Side-chain replacements in a nanobody against a bacterial GIY-YIG domain-containing protein

The target, a bacterial GIY-YIG domain-containing protein, has the sequence: MCYVYVLQSEKDRGLYIGFTANLRRRLAEHQQGVSISTKSRRPWRLIYYEAYLEKLDAEGREKFLKSGAGRTFLKKQLRNHFELFPLTPRDLT

The starting binder, a nanobody, has the sequence: EVQLVESGGGLVQAGESLRLSCAASGSTSGIETMGWYRQPPGKQREGVAAITSLDKEYYAESVKGRFAISKANAKNTVYLQMNSLRPEDTAVYYCKVRKMIDSYWGQGTQVTVSS

Folding the sequences together gives this model.
């Protein structure tokens, strides 16, 4: 299984989108500050993930979610989550 | 595994207060968020309030200024102080605990606010 996942920063309420073959291990790495790209914005909360059998499908989905259209999708899909845990203004656009 | 026990629900008149409690037990290390959700009669469950491991508090707009969330870390307990209650606050209130990718729910406690 290949996972595409979305984290929300508790520090700035913004998103991070990633890809992994091992979701639990990768989440632990983000929390521990092993990942340079995410350590300054800790702690992180997992808010969404998808599982794919094929790596290429997961990679294609990651690219989509990082796009403007993908961010619009996430706002709609996770609207109930964001009502309680608002996005940063920068991710609202 | 995390077990949750809610208490403090009941029947009150509009304008009165209630305090809900939720005690967490079992594998409680690594709890990221503790919070309260409610399901009004005939409606979908909705978020009410949450408190994080960094003591950051979140509230639904409908309860801001009336409800206050707090926790006692030594007891693994989260509280919801509900002031100025209205009939529309009538719902089953559920405690929720988030631990990494896992969520745990209480069985719920009924809050009924009569006019």
């Amino acid at each position: 299984m290949c996972y595409v996942y979305v984290l929300q920063s508790e520090k700035d309420r913004g998103l991070y989108i990633g890809f992994t073959a091992n979701l639990r291990r990768r989440l632990a790495e983000h929390q521990q500050g092993v990942s340079i790209s995410t350590k300054s914005r800790r702690p992180w909360r997992l808010i969404y993930y998808e599982a794919y059998l094929e790596k290429l499908d997961a990679e294609g989905r990651e690219k989509f979610l990082k796009s403007g259209a993908g961010r619009t999708f996430l706002k709609k899909q996770l609207r109930n989550h964001f009502e309680l845990f608002p996005l940063t203004p920068r991710d609202l656009t | 595994e995390v077990q949750l026990v809610e208490s403090g629900g009941g029947l009150v008149q509009a304008g009165e207060s209630l305090r809900l409690s939720c005690a967490a037990s079992g594998s409680t290390s690594g709890i990221e968020t503790m919070g309260w959700y409610r399901q009004p009669p005939g409606k979908q469950r909705e978020g009410v309030a949450a408190i994080t491991s960094l003591d950051k508090e979140y509230y639904a707009e409908s309860v801001k200024g009336r409800f206050a969330i707090s926790k006692a870390n030594a007891k693994n307990t989260v509280y919801l102080q509900m002031n100025s209650l209205r009939p529309e606050d009538t719902a089953v209130y559920y405690c929720k605990v988030r631990k990494m990718i896992d969520s745990y729910w209480g069985q719920g406690t009924q809050v009924t606010v009569s006019s």

The target site combines a nonpolar patch (Leu23, Leu27, Leu46 and Tyr49, beside Arg24), a largely charged region (Glu10, Arg13, Pro43 and Arg45) and a hydrophobic stretch (Leu84, Phe85 and Pro86). All structures and binding effects here are computed, and would need testing by experiment.

Each step modifies the reference, the best design so far. Replaced residues belong to the binder, and the partners they touch belong to the target. Numbering is sequential rather than by an antibody scheme.

Step 1 puts arginine in place of Glu32, which forms a salt bridge with target Arg45; proline in place of Ala50, against Phe85; alanine in place of Leu54, against Glu10 and Pro43; and lysine in place of Arg98, which hydrogen-bonds to the Leu46 backbone. The predicted effect on binding is a large reduction. No reliable complex emerges, possibly because Arg32 repels target Arg45 and proline distorts the binder's backbone.

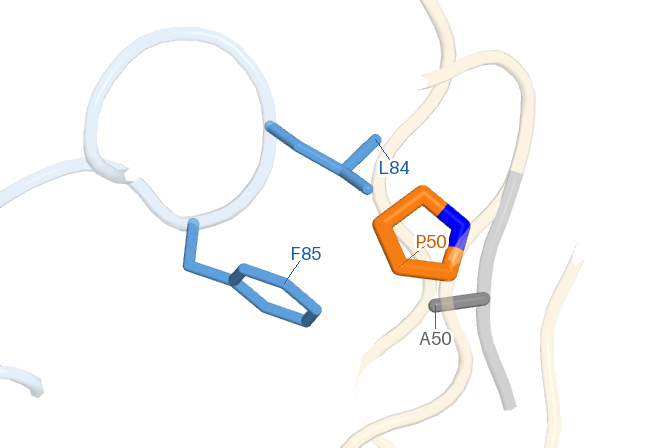
Proline in place of Ala50, overlaid on the earlier pose near target Leu84 and Phe85, with the old side chain gray, the new orange and the target blue. These views use one predicted model apiece and draw its polar contacts as dashes; some don't hold up in repeat predictions, and the text doesn't count them.

Step 2 puts isoleucine in place of both Leu54, against target Glu10 and Pro43, and Met100, against Arg24 and Leu27, with phenylalanine in place of Ile101, against Arg24 and Leu46. In modelled binding, the variant outperforms the reference and so succeeds it. Phe101 keeps the old contacts and adds Leu23, Leu27 and Tyr49, while Ile54 retains its partners and Ile100 keeps Leu27. Binder Lys56 gains a hydrogen bond to the Glu10 backbone, and binder Asp102 loses its salt bridge with Arg24. The ring probably fills the nonpolar patch more fully, although its contribution is not isolated.

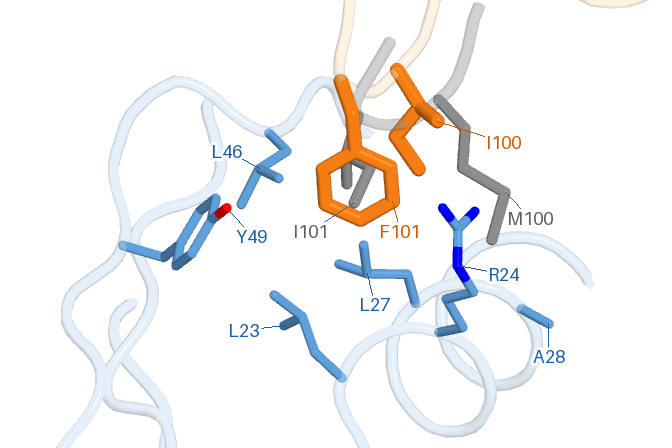
Phenylalanine in place of Ile101 and isoleucine in place of Met100, with target Leu23, Arg24, Leu27, Leu46 and Tyr49.

Step 3 tries aspartate in place of Glu32, paired with target Arg45; phenylalanine in place of Arg98, bonded to Leu46; and arginine in place of both Ile54, against Glu10 and Pro43, and Phe101, in the nonpolar patch. The combination is predicted to hurt binding severely. Its position on the target is uncertain, but burying a charge among leucines is a plausible cost.

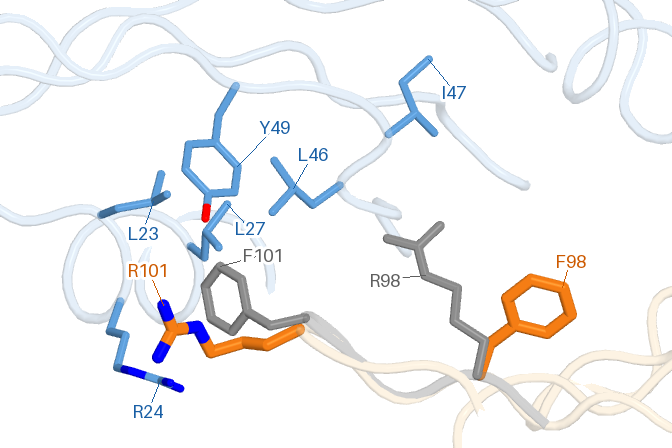
Arginine in place of Phe101 and phenylalanine in place of Arg98, overlaid on the earlier pose near target Leu27, Leu46 and Tyr49.

Step 4 introduces phenylalanine in place of Tyr58, against target Leu84 and Phe85; tyrosine in place of Arg98, bonded to Leu46; and leucine in place of Ile100, against Leu27. Computed affinity declines sharply. Phe58 meets Arg13, Phe85 and Pro86, Leu100 keeps Leu27, and Tyr98 trades the backbone bond for contact with Phe85. Binder Thr52 and Ser53 lose hydrogen bonds to Glu10 and Arg45, which new bonds elsewhere may not repay.

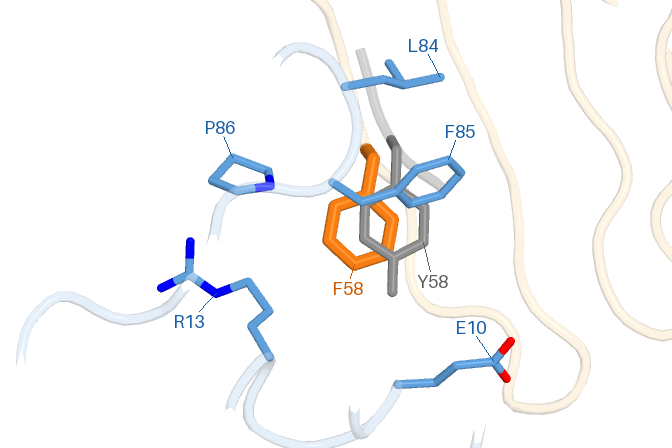
Phenylalanine in place of Tyr58, with target Arg13, Leu84, Phe85 and Pro86.

Step 5 puts isoleucine in place of Thr52, hydrogen-bonded to target Glu10; leucine in place of Ile54, against Glu10 and Pro43; phenylalanine in place of Tyr58, against Leu84 and Phe85; and tryptophan in place of Phe101, in the nonpolar patch. The expected consequence for binding is a large loss. Leu54 keeps its partners and Phe58 adds Arg13, but Ile52 has no hydroxyl to offer Glu10 and Trp101 misses Tyr49. Either deficit could contribute.

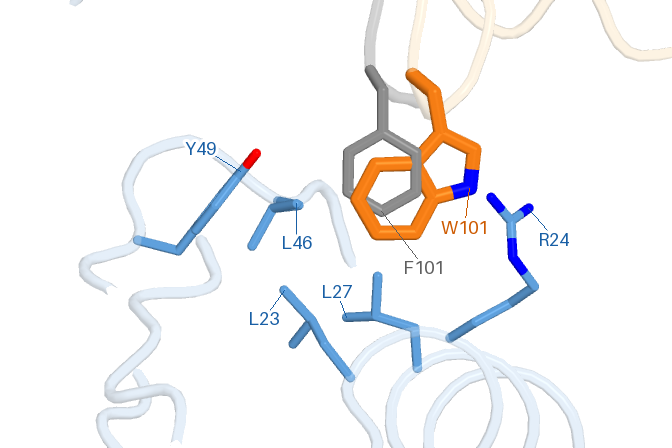
Tryptophan in place of Phe101, with target Leu23, Arg24, Leu27, Leu46 and Tyr49.

Step 6 tries glycine in place of both Glu32, paired with target Arg45, and Ile100, against Leu27; leucine in place of Ile54, against Glu10 and Pro43; and isoleucine in place of Phe101, in the nonpolar patch. Judged against the reference, the modelled effect is a steep reduction in binding. No dependable arrangement is found, perhaps because the glycines remove packing and loosen the loops.

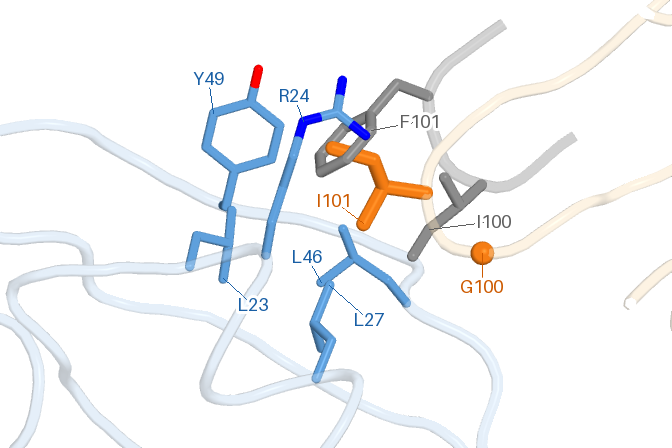
Isoleucine in place of Phe101 and glycine in place of Ile100, with target Leu23, Leu27 and Leu46.

Step 7 puts glycine in place of Glu32, paired with target Arg45; serine in place of Arg98, bonded to Leu46; and leucine in place of both Ile54, against Glu10 and Pro43, and Ile100, against Leu27. The variant greatly underperforms the reference in predicted binding. Gly32 has no stable partner, Ser98 bonds to Arg45, Leu54 exchanges Glu10 for Lys11, and Leu100 adds Gln31. Binder Thr52 and Ser53 lose their original hydrogen bonds, suggesting a less favorable polar network.

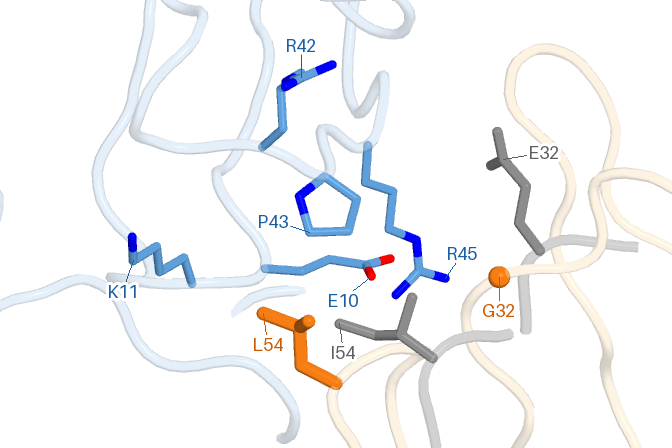
Leucine in place of Ile54 and glycine in place of Glu32, with target Glu10, Lys11, Pro43 and Arg45.

Step 8 introduces arginine in place of Lys56, bonded to the target Glu10 backbone near Arg13, and tyrosine in place of both Arg98, bonded to Leu46, and Phe101, in the nonpolar patch. These replacements hurt computed binding considerably. Arg56 adds a backbone bond to Lys11, Tyr98 meets Arg45 and Phe85, and binder Glu32 loses Arg45. Tyr101 bonds to the Arg24 backbone but leaves Leu23, Leu46 and Tyr49, so its hydroxyl may suit the patch poorly.

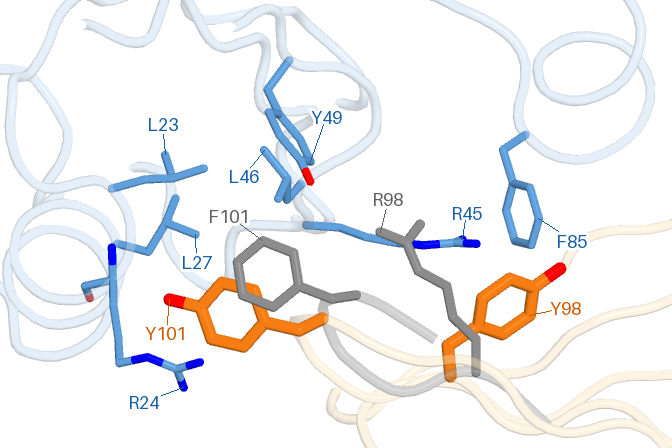
Tyrosine in place of Phe101 and Arg98, with target Arg24, Leu27, Arg45, Leu46 and Phe85.

Step 9 tries valine in place of Ala50, against target Phe85; tryptophan in place of Tyr58, against Leu84 and Phe85; phenylalanine in place of Tyr59, which grazes Leu84; and glutamate in place of Phe101, in the nonpolar patch. Modelled affinity falls far below the reference. The complex is poorly defined, with crowding near target Phe85 and a buried carboxylate as possible causes.

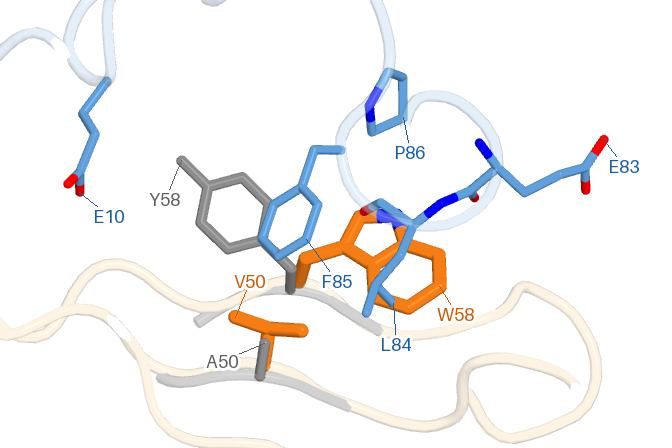
Tryptophan in place of Tyr58 and valine in place of Ala50, overlaid on the earlier pose near target Leu84, Phe85 and Pro86.

Step 10 puts serine in place of Glu32, paired with target Arg45; arginine in place of Tyr58, against Leu84 and Phe85; and proline in place of Arg98, bonded to Leu46. The predicted consequence is a heavy loss of binding. Ser32 only brushes Glu10, and Pro98 rests against Arg45. Arg58 lies near target Arg13, and binder Lys96 near target Arg45, so repulsion probably contributes.

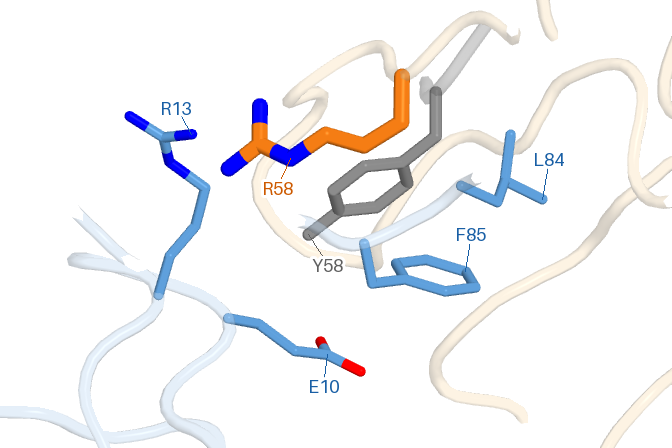
Arginine in place of Tyr58, with target Glu10, Arg13, Leu84 and Phe85.

Step 11 introduces asparagine in place of Glu32, paired with target Arg45; aspartate in place of Tyr58, against Leu84 and Phe85; leucine in place of Arg98, bonded to Leu46; and glutamine in place of Phe101, in the nonpolar patch. The computed effect on binding is a major reduction. No convincing complex forms, plausibly because polar groups substitute poorly for rings against hydrophobic surfaces.

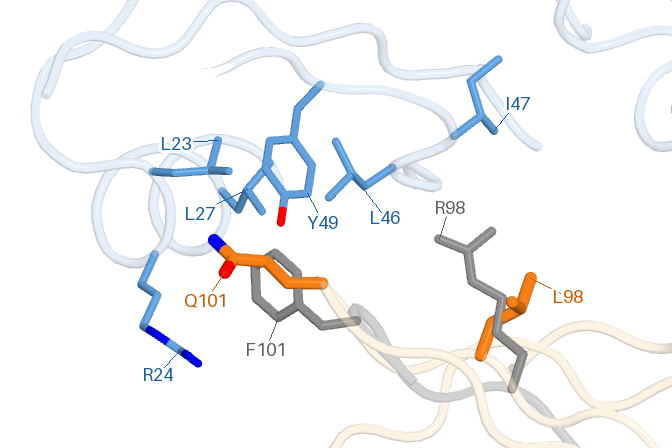
Glutamine in place of Phe101 and leucine in place of Arg98, with target Leu27, Leu46 and Tyr49.

Step 12 tries tryptophan in place of Thr33, against target Phe85; aspartate in place of Ser53, hydrogen-bonded to Arg45; histidine in place of Lys56, bonded to the Glu10 backbone near Arg13; and phenylalanine in place of Tyr58, against Leu84 and Phe85. The variant outperforms the reference in predicted binding and becomes the new reference. Trp33 lies against Phe85, Asp53 forms a salt bridge with Arg45, His56 touches and hydrogen-bonds to Glu10, and Phe58 meets Arg13 and Phe85. Binder Glu32 loses its salt bridge and binder Arg98 its backbone bond, so neither interaction appears indispensable. The new charge pair and reduced repulsion near target Arg13 may explain the gain, but no replacement can be credited alone.

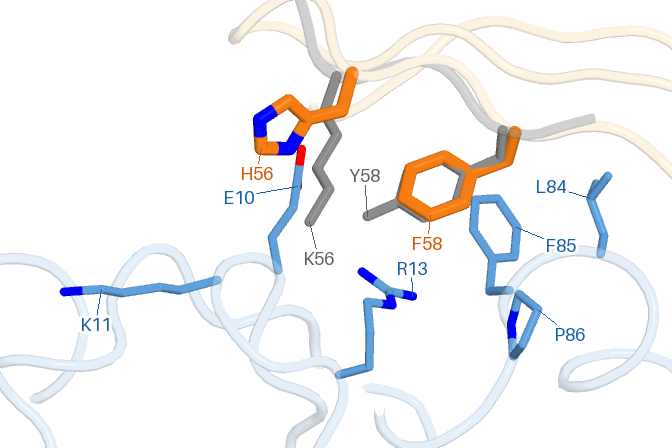
Phenylalanine in place of Tyr58 and histidine in place of Lys56, with target Glu10, Arg13, Leu84 and Phe85.

Step 13 puts glycine in place of Asp53, paired with target Arg45; tyrosine in place of Phe58, against Arg13 and Phe85; phenylalanine in place of Ile100, now grazing Leu27 and Leu46; and valine in place of Phe101, in the nonpolar patch. The set is expected to hurt binding greatly. Tyr58 gains contacts, including a hydrogen bond to Arg13, and Phe100 meets Leu27. However, Gly53 scarcely reaches Arg45 and Val101 only brushes Leu46, losses that probably dominate.

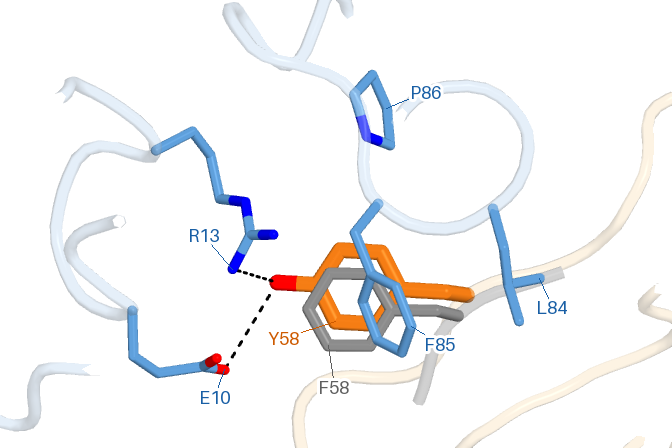
Tyrosine in place of Phe58, with target Arg13, Leu84, Phe85 and Pro86.

Step 14 introduces glutamate in place of Thr52 and lysine in place of His56, both hydrogen-bond partners of target Glu10, with tyrosine in place of Ile54, against Glu10 and Pro43. Computed affinity declines steeply. The binder cannot be placed reliably, perhaps because its Glu52 repels target Glu10.

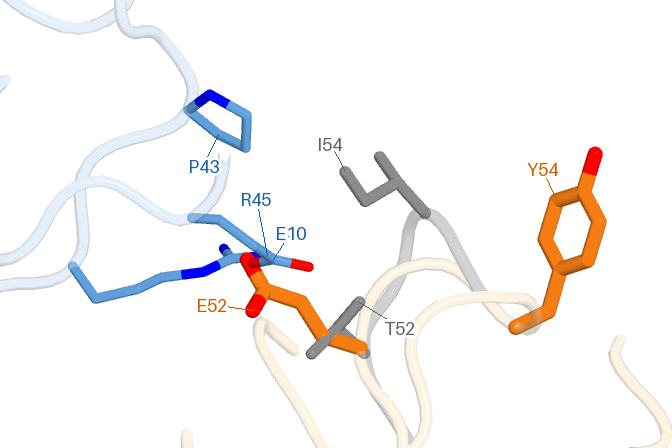
Glutamate in place of Thr52 and tyrosine in place of Ile54, overlaid on the earlier pose near target Glu10, Pro43 and Arg45.

Step 15 tries asparagine in place of Glu32 and serine in place of Asp53, both partners of target Arg45; leucine in place of Ile54, against Glu10 and Pro43; and arginine in place of Phe101, in the nonpolar patch. The modelled consequence for binding is a large loss. No trustworthy structure results, plausibly because target Arg45 loses its acidic neighbors while the patch receives a charge.

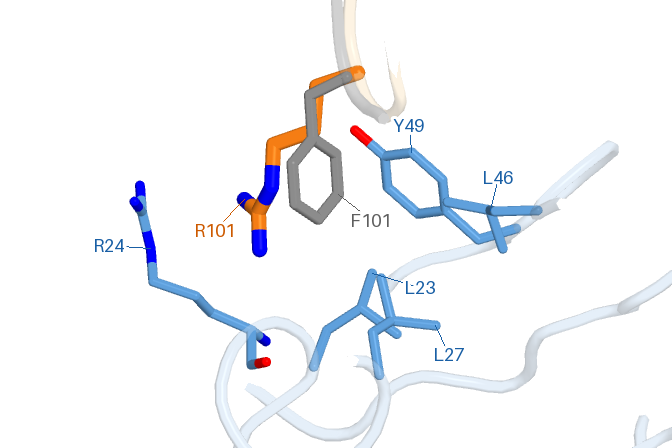
Arginine in place of Phe101, with target Leu23, Arg24, Leu27, Leu46 and Tyr49.

Step 16 puts arginine in place of Asp53, paired with target Arg45, and methionine in place of both His56, bonded to Glu10, and Phe58, against Arg13 and Phe85. The predicted effect is a sharp reduction in binding. Arg53 pairs with Glu10 and bonds to the Trp44 backbone, while Met58 meets Leu84 and Phe85. Met56 makes only glancing contacts and binder Thr52 loses Glu10, so the new salt bridge may displace more useful interactions.

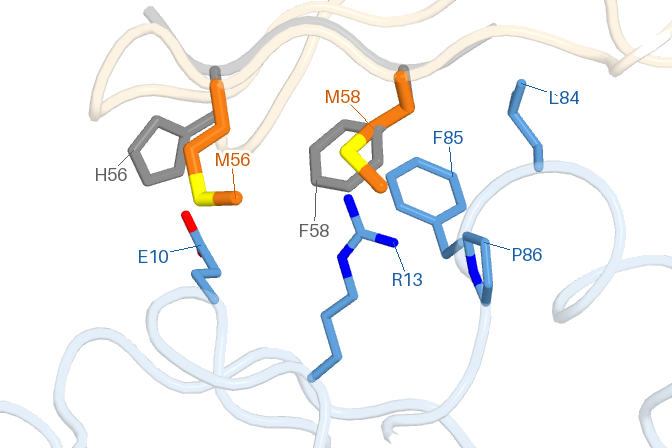
Methionine in place of Phe58 and His56, with target Glu10, Arg13, Leu84 and Phe85.

Step 17 introduces tyrosine in place of Glu32, against target Arg45; isoleucine in place of Ala50, against Phe85; and arginine in place of Phe58, against Arg13 and Phe85. In computed binding, the variant trails the reference by a wide margin. Its placement is unresolved, leaving crowding at target Phe85 and repulsion from target Arg13 as conjectures.

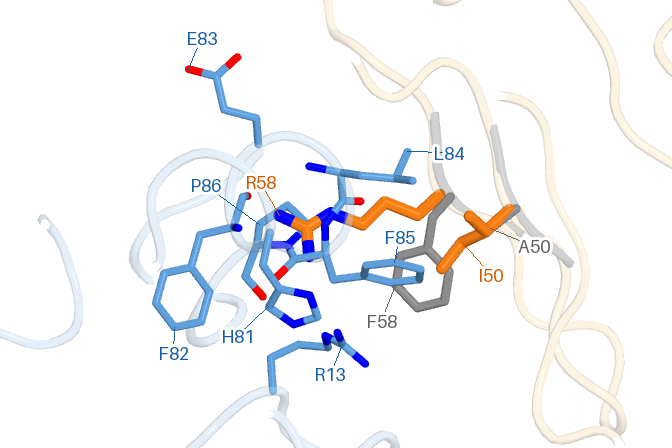
Arginine in place of Phe58 and isoleucine in place of Ala50, overlaid on the earlier pose near target Arg13, Leu84 and Phe85.

Step 18 tries isoleucine in place of Glu32, against target Arg45; leucine in place of Tyr59, which grazes Leu84; and glycine in place of Phe101, in the nonpolar patch. Together they hurt modelled binding severely. The binder sits differently, with Ile32 against Leu84 and Phe85, Leu59 brushing Pro89, and Gly101 lacking a consistent partner. Removing the ring may release an anchor.

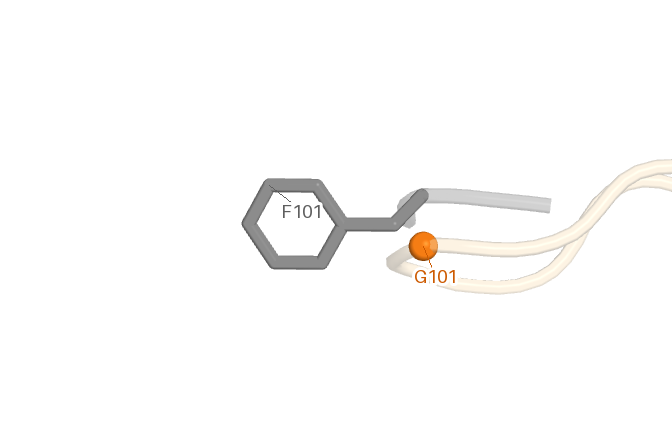
Glycine in place of Phe101, with the old binder overlaid on the new pose and no target residue close enough to draw.

The best design is that of step 12, which retains the replacements of step 2 and is predicted to bind far better than the start, with a confidently modelled interface. Its sequence is: EVQLVESGGGLVQAGESLRLSCAASGSTSGIEWMGWYRQPPGKQREGVAAITDIDHEFYAESVKGRFAISKANAKNTVYLQMNSLRPEDTAVYYCKVRKIFDSYWGQGTQVTVSS

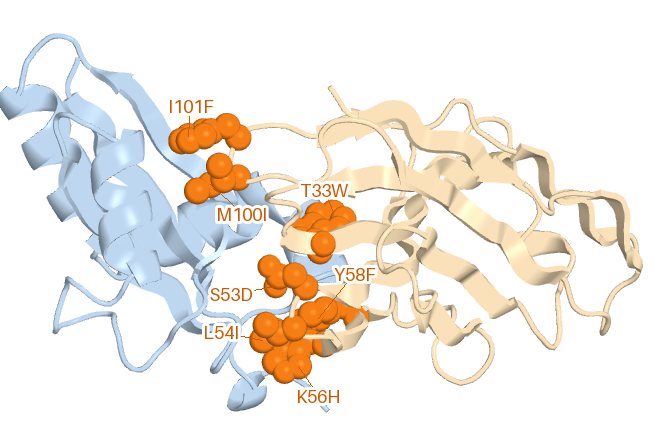
The whole final complex, with the target pale blue, the binder pale orange and side chains that differ from the start as orange spheres.

The predictions favor phenylalanine at binder position 101, spanning target Leu23, Arg24, Leu27, Leu46 and Tyr49. In the charged region, they favor acidic binder residues, Asp53 and Glu32, beside target Arg45; hydrogen-bond donors, Thr52 and His56, facing target Glu10; and aliphatic Ile54 against target Glu10 and Pro43. Target Phe85 is covered by the binder's aromatic Trp33 and Phe58 and small Ala50, while framework Tyr37 meets target Leu84.

The predictions disfavor charged, polar, smaller or bulkier side chains at binder position 101, a charge at 58, enlargement at 50, loss of the Thr52 hydrogen bond, and replacement of Glu32 or Arg98. Because every step changes several residues, each of these preferences is an inference from combinations.